Designing a nanobody against a YCII-related protein

The site on this YCII-related domain-containing protein from Jiangella asiatica posed a mixed chemical problem. Glutamates lay among prolines, alanines and larger aliphatic residues, so a binder had to cover nonpolar surface beside charges that are costly to take out of water. All structures here were modelled, and every effect on binding is a prediction rather than a measurement.

Target sequence: MTQYAVLIYEREAPGGTAPELPPEVIAAHEKLPERIVAAGGREVGGLALEPSSTATSIRGDLVTDGPFIETKEVLAGVFIIEARDLDHAIELARMTPIVDGGVEVRPLLGLDFQGLS

Starting nanobody: EVQLVESGGGLVQAGDSLRLSCTASGRLSSNYQMAWFRQAPGKEREFVSVIRTLGSTTDYADSVRGRFSISADSAKNTVYLQMNSLKPEDTAVYYCAVLNYLSGYIYTGEEYYHHWGQGTQVTVSS

Modelled complex:
Amino acid sequence: MTQYAVLIYEREAPGGTAPELPPEVIAAHEKLPERIVAAGGREVGGLALEPSSTATSIRGDLVTDGPFIETKEVLAGVFIIEARDLDHAIELARMTPIVDGGVEVRPLLGLDFQGLS
Amino acid sequence: EVQLVESGGGLVQAGDSLRLSCTASGRLSSNYQMAWFRQAPGKEREFVSVIRTLGSTTDYADSVRGRFSISADSAKNTVYLQMNSLKPEDTAVYYCAVLNYLSGYIYTGEEYYHHWGQGTQVTVSS
């Protein structure tokens, strides 16, 4: 089993704020870990980000408001899965409920969390 | 698997205050949303207030804004609804509900909530 990052990109509401998602999309997100297990994978963990309007970008000495790269679809979060190979990881990632955007699957180089015991 | 236990309901007079509590147990995300809804006799259940527990983002129905205050004690997985300046029209069964999903959007529609408490009665007499 190899680890993959699934990067979630979504179109935001005006002003770089969180979009209202349909109730069925929320329900699908709540069921996603169970669906991944049923398909032979495992969800390791995830990060959900506040909207891009809360972002701060740093380039050398410059500190500016907003995301590092201005795009139509912005990074909303990342979750980490275990899958047999890339084809299996893509199969699992296709389960991600997305309204207006998509996901990027990338093999994980490593995982190193410090802090919580 | 999330379980909710409400407390603090009762009979009070108009103008009085009352504090409701809701404690959640089970598997919770780090930043879930907890909401209060209420249902008066013969009426549909309506949104009262919501809090996203980490960071304390809140919203209120217009009918209670300025009188009710929602807060969270994340260490106890407990949310409080402080109800001040109570009116007879606040009489209802109050339900807490949880949205166990990480979102930057605050959801006020009951259709988003899949885990509900049993309800606690609040009665406000004149």

Numbering is sequential along each chain, not by an antibody scheme. At the start, the binder relied mostly on CDR3. Its Y105, Y107 and Y112 gathered around target E20, its Y101, Y107 and Y112 lay against target I26, and its H114 hydrogen-bonded to target E30. Each trial edited the incumbent, meaning the best binder up to that point.

Trial 1. The short version for R52->I/G109->S: binding was predicted to be worse. Binder R52, in CDR2, had formed a salt bridge with target E50, whereas isoleucine found no lasting partner. Position 109 made no stable contact as either residue. The lost charge pair was the likeliest cause, though the edits were not tested separately. The starting design remained the incumbent.

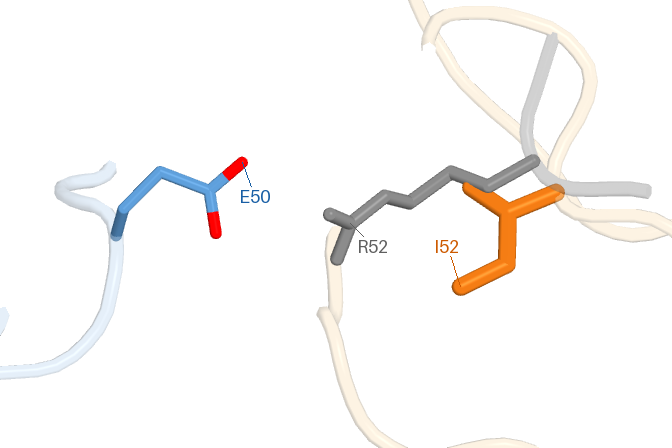
R52->I beside target E50, with the old side chain gray, the new one orange and the target blue. Here and below, any dashes link polar atoms that lie close in one sampled model; some don't hold up in repeat predictions, and the text doesn't count them.

Trial 2. Once L102->F/Y105->M was made, the modelled interaction was undermined. Phenylalanine rested on target A48, as leucine had. Binder Y105 had covered target A18, P19 and E20 and hydrogen-bonded to E20, but methionine kept only the packing against E20. Losing the ring and its hydroxyl plausibly loosened the hold on this loop, and both edits were dropped.

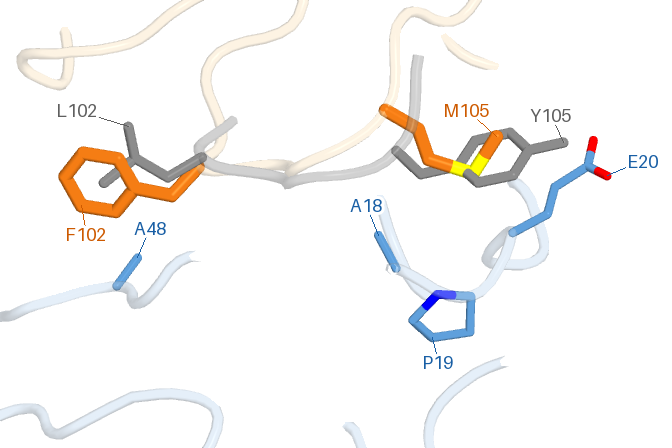
Y105->M and L102->F with target A18, P19, E20 and A48.

Trial 3. The S29->R variant, modelled in complex with the target, was seemingly a stronger binder. This CDR1 serine had lacked a consistent partner, while the longer, positive arginine reached target E43 on a strand. That salt bridge probably explained the gain, although several CDR3 contacts also rearranged. R29 was carried forward.

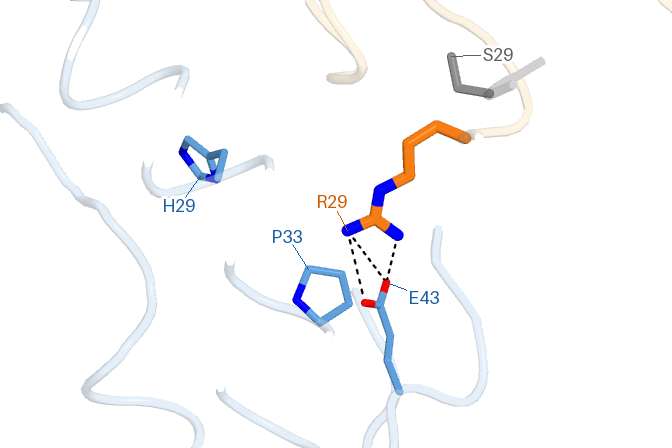
S29->R with target H29, P33 and E43.

Trial 4. In mutant L99->N/Y105->A, predicted binding was greatly diminished. Binder L99 had leaned on target I26, which asparagine only grazed. Alanine at 105 gave up the packing on target P19 and E20 and the hydrogen bond to E20, and binder Y112 lost its own bond to that glutamate. Either edit could have done the damage, and neither was kept.

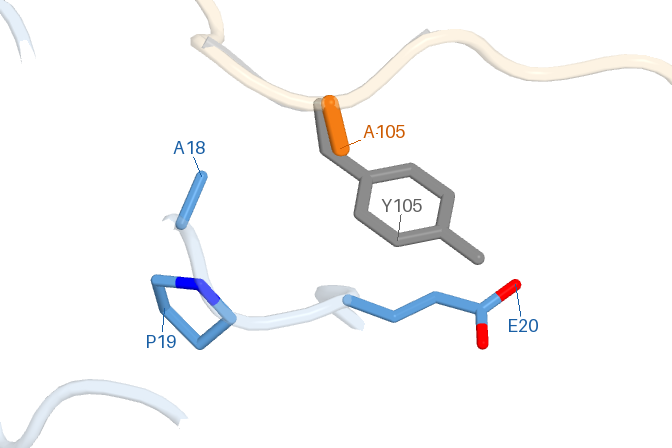
Y105->A with target A18, P19 and E20.

Trial 5. For Y105->K/Y112->R, computed binding was about steady. Both tyrosines had donated hydrogen bonds to target E20, and both replacements formed salt bridges with it. R112 also bonded to the backbone of target L21 and lay along P23 and I26. Long cationic side chains apparently could stand in for these tyrosines by offering both a polar tip and packing surface. The incumbent stayed.

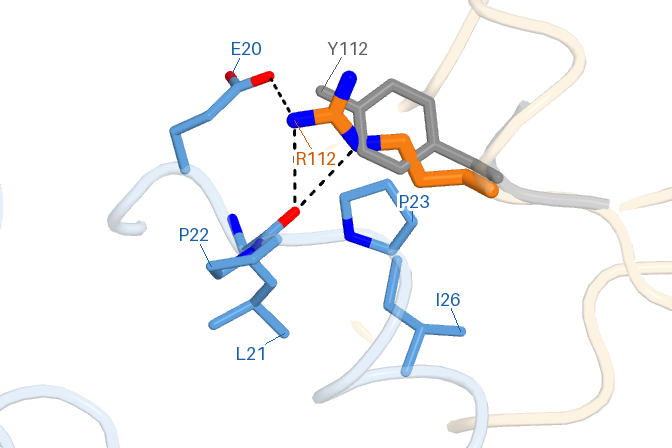
Y112->R with target E20, L21, P22, P23 and I26.

Trial 6. With G104->S/H115->Y, predicted affinity went up. Glycine had only brushed target A18, whereas serine settled against P51. At 115, a hydrogen bond to target E30 gave way to ring packing, and binder H114 picked up a bond to E30. Added contact at either position may have helped, and both edits entered the incumbent.

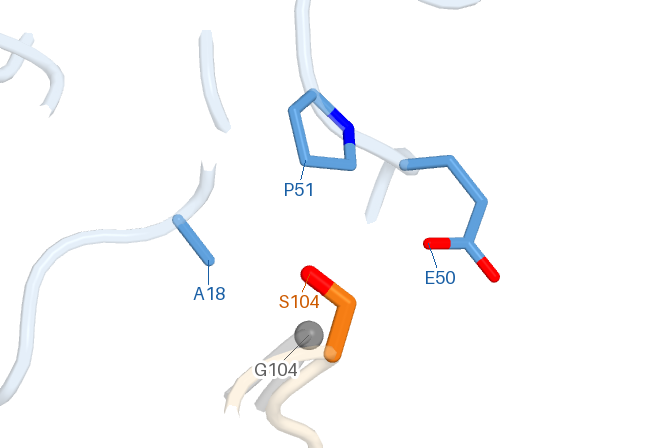
G104->S with target A18, E50 and P51.

Trial 7. The short version for Y105->G/H114->L: much worse predicted binding. Glycine left the target loop from A18 to E20 without the cover and hydrogen bond of Y105, and binder Y107 and Y112 lost hydrogen bonds too. Leucine at 114 touched target A27, E30 and K31 but could not bond to E30 as histidine had. Its wider packing apparently did not repay these losses, and the pair was discarded.

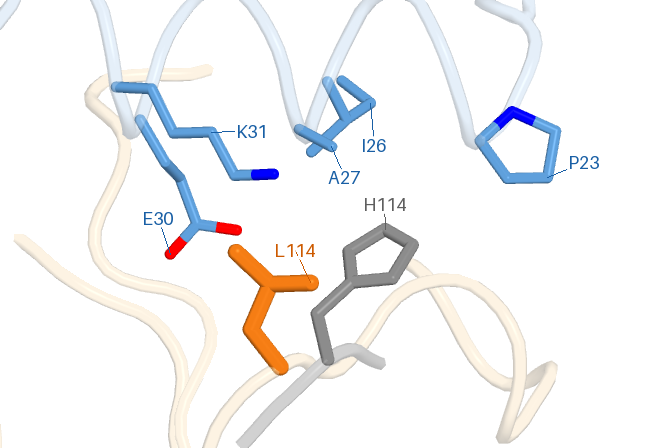
H114->L with target P23, I26, A27, E30 and K31.

Trial 8. Once R27->L/L99->W was made, the predicted interaction was severely undermined. Binder R27 had merely skimmed target P33, so leucine gave up little direct contact. Tryptophan at 99 extended beyond target I26 to L21 and E30, but the nanobody shifted, parting its Y101 from target L21 and its S104 from P51. The indole may have been too bulky for the original fit. The incumbent stood.

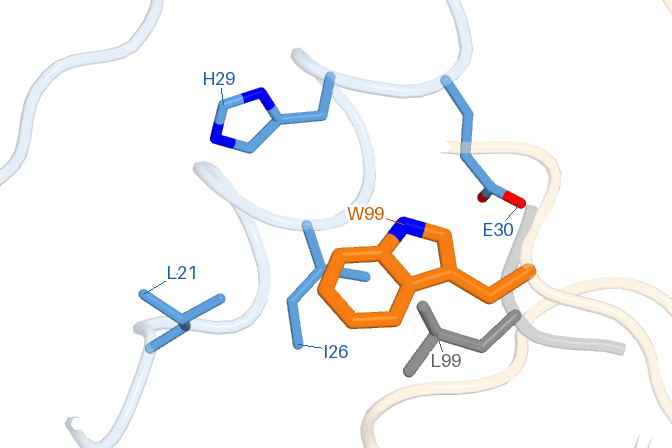
L99->W with target L21, I26, H29 and E30.

Trial 9. The L102->V/Y107->W variant was modelled as a far weaker binder. Valine still met target A48. Binder Y107 had lain against target E20 and I26 while hydrogen-bonding to the L21 backbone, and tryptophan retained only the I26 contact. This suggested that the reach of the tyrosine hydroxyl mattered, though valine may have contributed. Neither edit was retained.

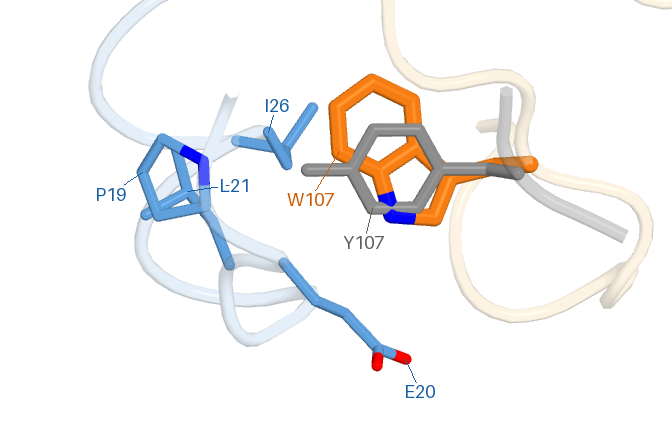
Y107->W with target P19, E20, L21 and I26.

Trial 10. In mutant Y112->I, computed binding was sharply diminished. Isoleucine preserved the packing on target P23 and I26 but lost both packing and hydrogen bonding with E20. Binder L99 and Y107 also came away from target I26, and the N100 backbone lost its bond to target E30. This single edit implied that nonpolar contact alone was insufficient at 112, and the tyrosine stayed.

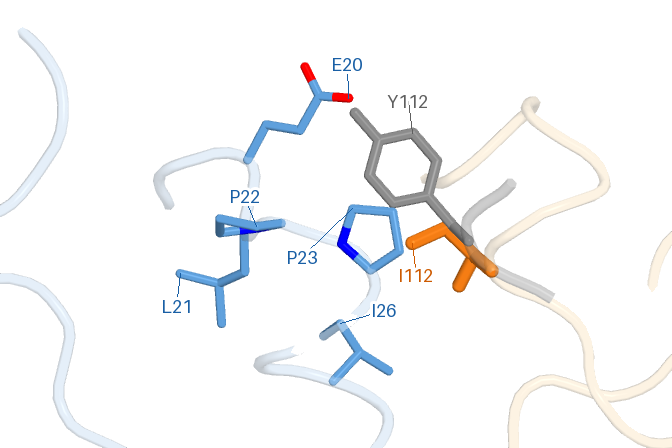
Y112->I with target E20, L21, P22, P23 and I26.

Trial 11. For Y105->T/Y112->N, expected binding was lower. Threonine scarcely reached the target loop from A18 to E20, and asparagine held only I26, so neither replaced the tyrosine bonds to E20. Set beside trial 5, this suggested that polar groups here needed enough length to reach the glutamate. The incumbent was unchanged.

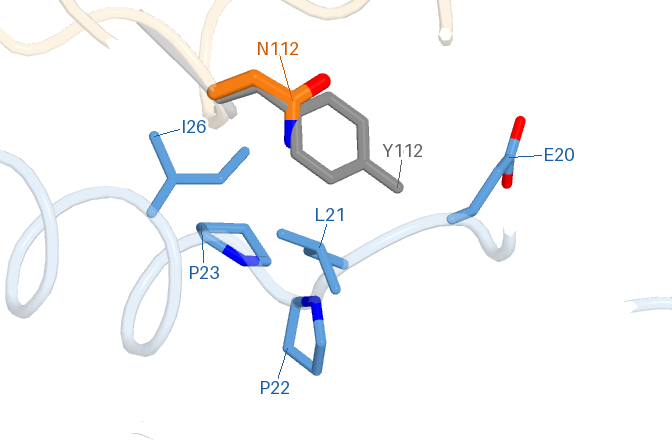
Y112->N with target E20, L21, P22, P23 and I26.

Trial 12. With Y107->H/Y115->K, predicted affinity fell steeply. The shorter histidine lost target E20 and the L21 backbone bond, keeping only a glancing contact with I26. Lysine at 115 did not engage target E30 despite its opposite charge. Binder R52 and S104 also lost target E50 and P51, so the disturbance seemed to spread. Both edits were rejected.

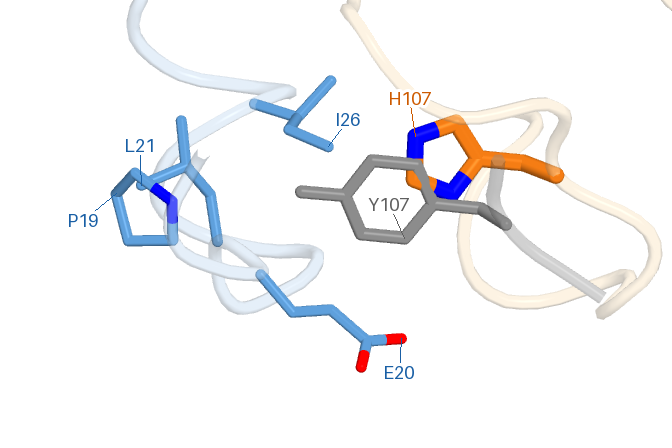
Y107->H with target P19, E20, L21 and I26.

Trial 13. The short version for L102->W/S104->R: likely worse binding, according to the model. Tryptophan added target G46 to the A48 contact, while arginine kept P51, reached A18 and bonded to the L49 backbone. However, binder R52 lost its salt bridge to target E50, and binder Y105 its hydrogen bond to E20. The larger residues perhaps displaced better interactions than they made, and they were not kept.

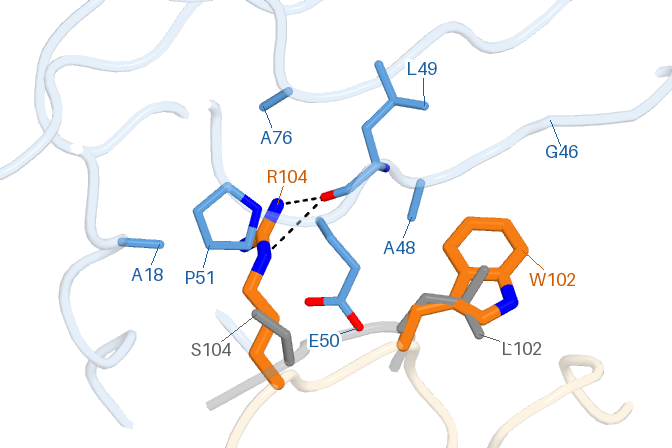
S104->R and L102->W with target A18, G46, A48, L49, E50 and P51.

Trial 14. Once Y107->K/Y115->F was made, the computed interaction was greatly weakened. Phenylalanine still lay against target E30. Lysine formed a salt bridge with target E20 but surrendered the I26 packing and the L21 backbone bond, and the contacts with target E50 and P51 again disappeared. Charge seemingly could not replace tyrosine at 107 as it had at 105 and 112. The incumbent held.

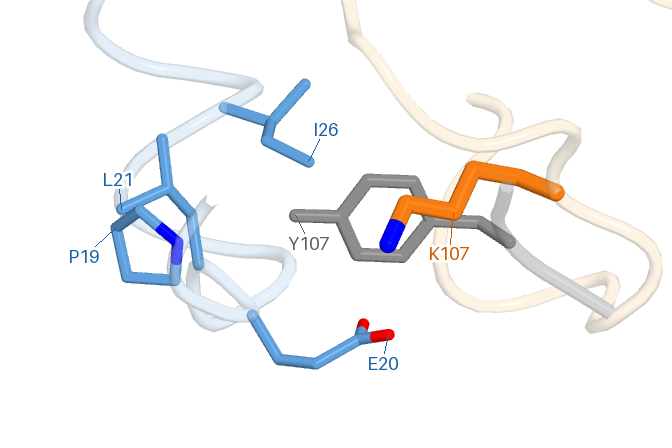
Y107->K with target P19, E20, L21 and I26.

Trial 15. The L102->Q/H114->S variant, modelled with the target, appeared to be a stronger binder. Glutamine rested on target A48 as leucine had, and serine kept the hydrogen bond to E30 while giving up histidine's contact with A27. These contacts did not explain the gain, and neither edit could be credited alone. Both were carried forward.

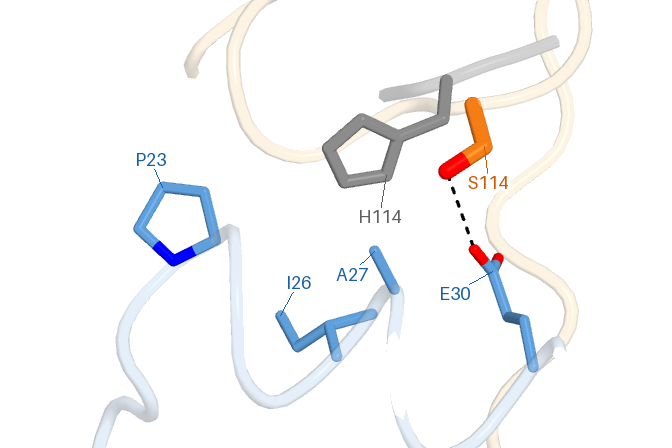
H114->S with target P23, I26, A27 and E30.

Trial 16. In mutant Y112->P, predicted binding was diminished. Proline kept the contact with target I26 but lost P23 and E20, having no donor to offer the carboxylate. As with isoleucine and asparagine here, losing E20 was a plausible cause, though the contacts did not explain why isoleucine had cost more. The edit was dropped.

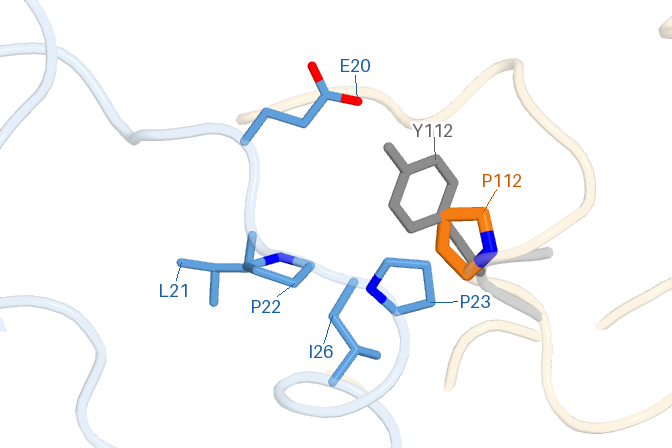
Y112->P with target E20, L21, P22, P23 and I26.

The best design overall came from trial 15. It carried S29->R/L102->Q/G104->S/H114->S/H115->Y and was predicted to bind far better than the start, with a confidently modelled interface.

Final nanobody: EVQLVESGGGLVQAGDSLRLSCTASGRLRSNYQMAWFRQAPGKEREFVSVIRTLGSTTDYADSVRGRFSISADSAKNTVYLQMNSLKPEDTAVYYCAVLNYQSSYIYTGEEYYSYWGQGTQVTVSS

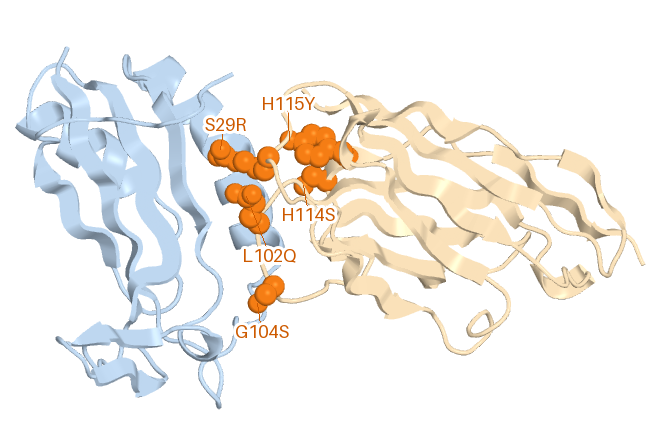
The whole final complex, with the target pale blue, the binder pale orange and side chains that differ from the start as orange spheres.

The predictions favored a binder that satisfied target E20 while covering the nonpolar surface around target I26. Binder Y105, Y107 and Y112 carried this central patch, with L99 and Y101 adding packing on I26. Position 107 seemed to need tyrosine, which combined packing with a bond to the target L21 backbone, although every replacement came with a second edit. Positions 105 and 112 favored long hydrogen-bond donors, with lysine and arginine tolerated as a pair.

Around that patch, the predictions favored arginines at binder 29 and 52, facing target E43 and E50. They also favored binder S104 together with Y115, and Q102 together with S114, which preserved a hydrogen bond to target E30. They argued against short or purely nonpolar side chains at binder 105 and 112, and against variants with added bulk at 99, 102 or 104 that gained contacts at the expense of established ones.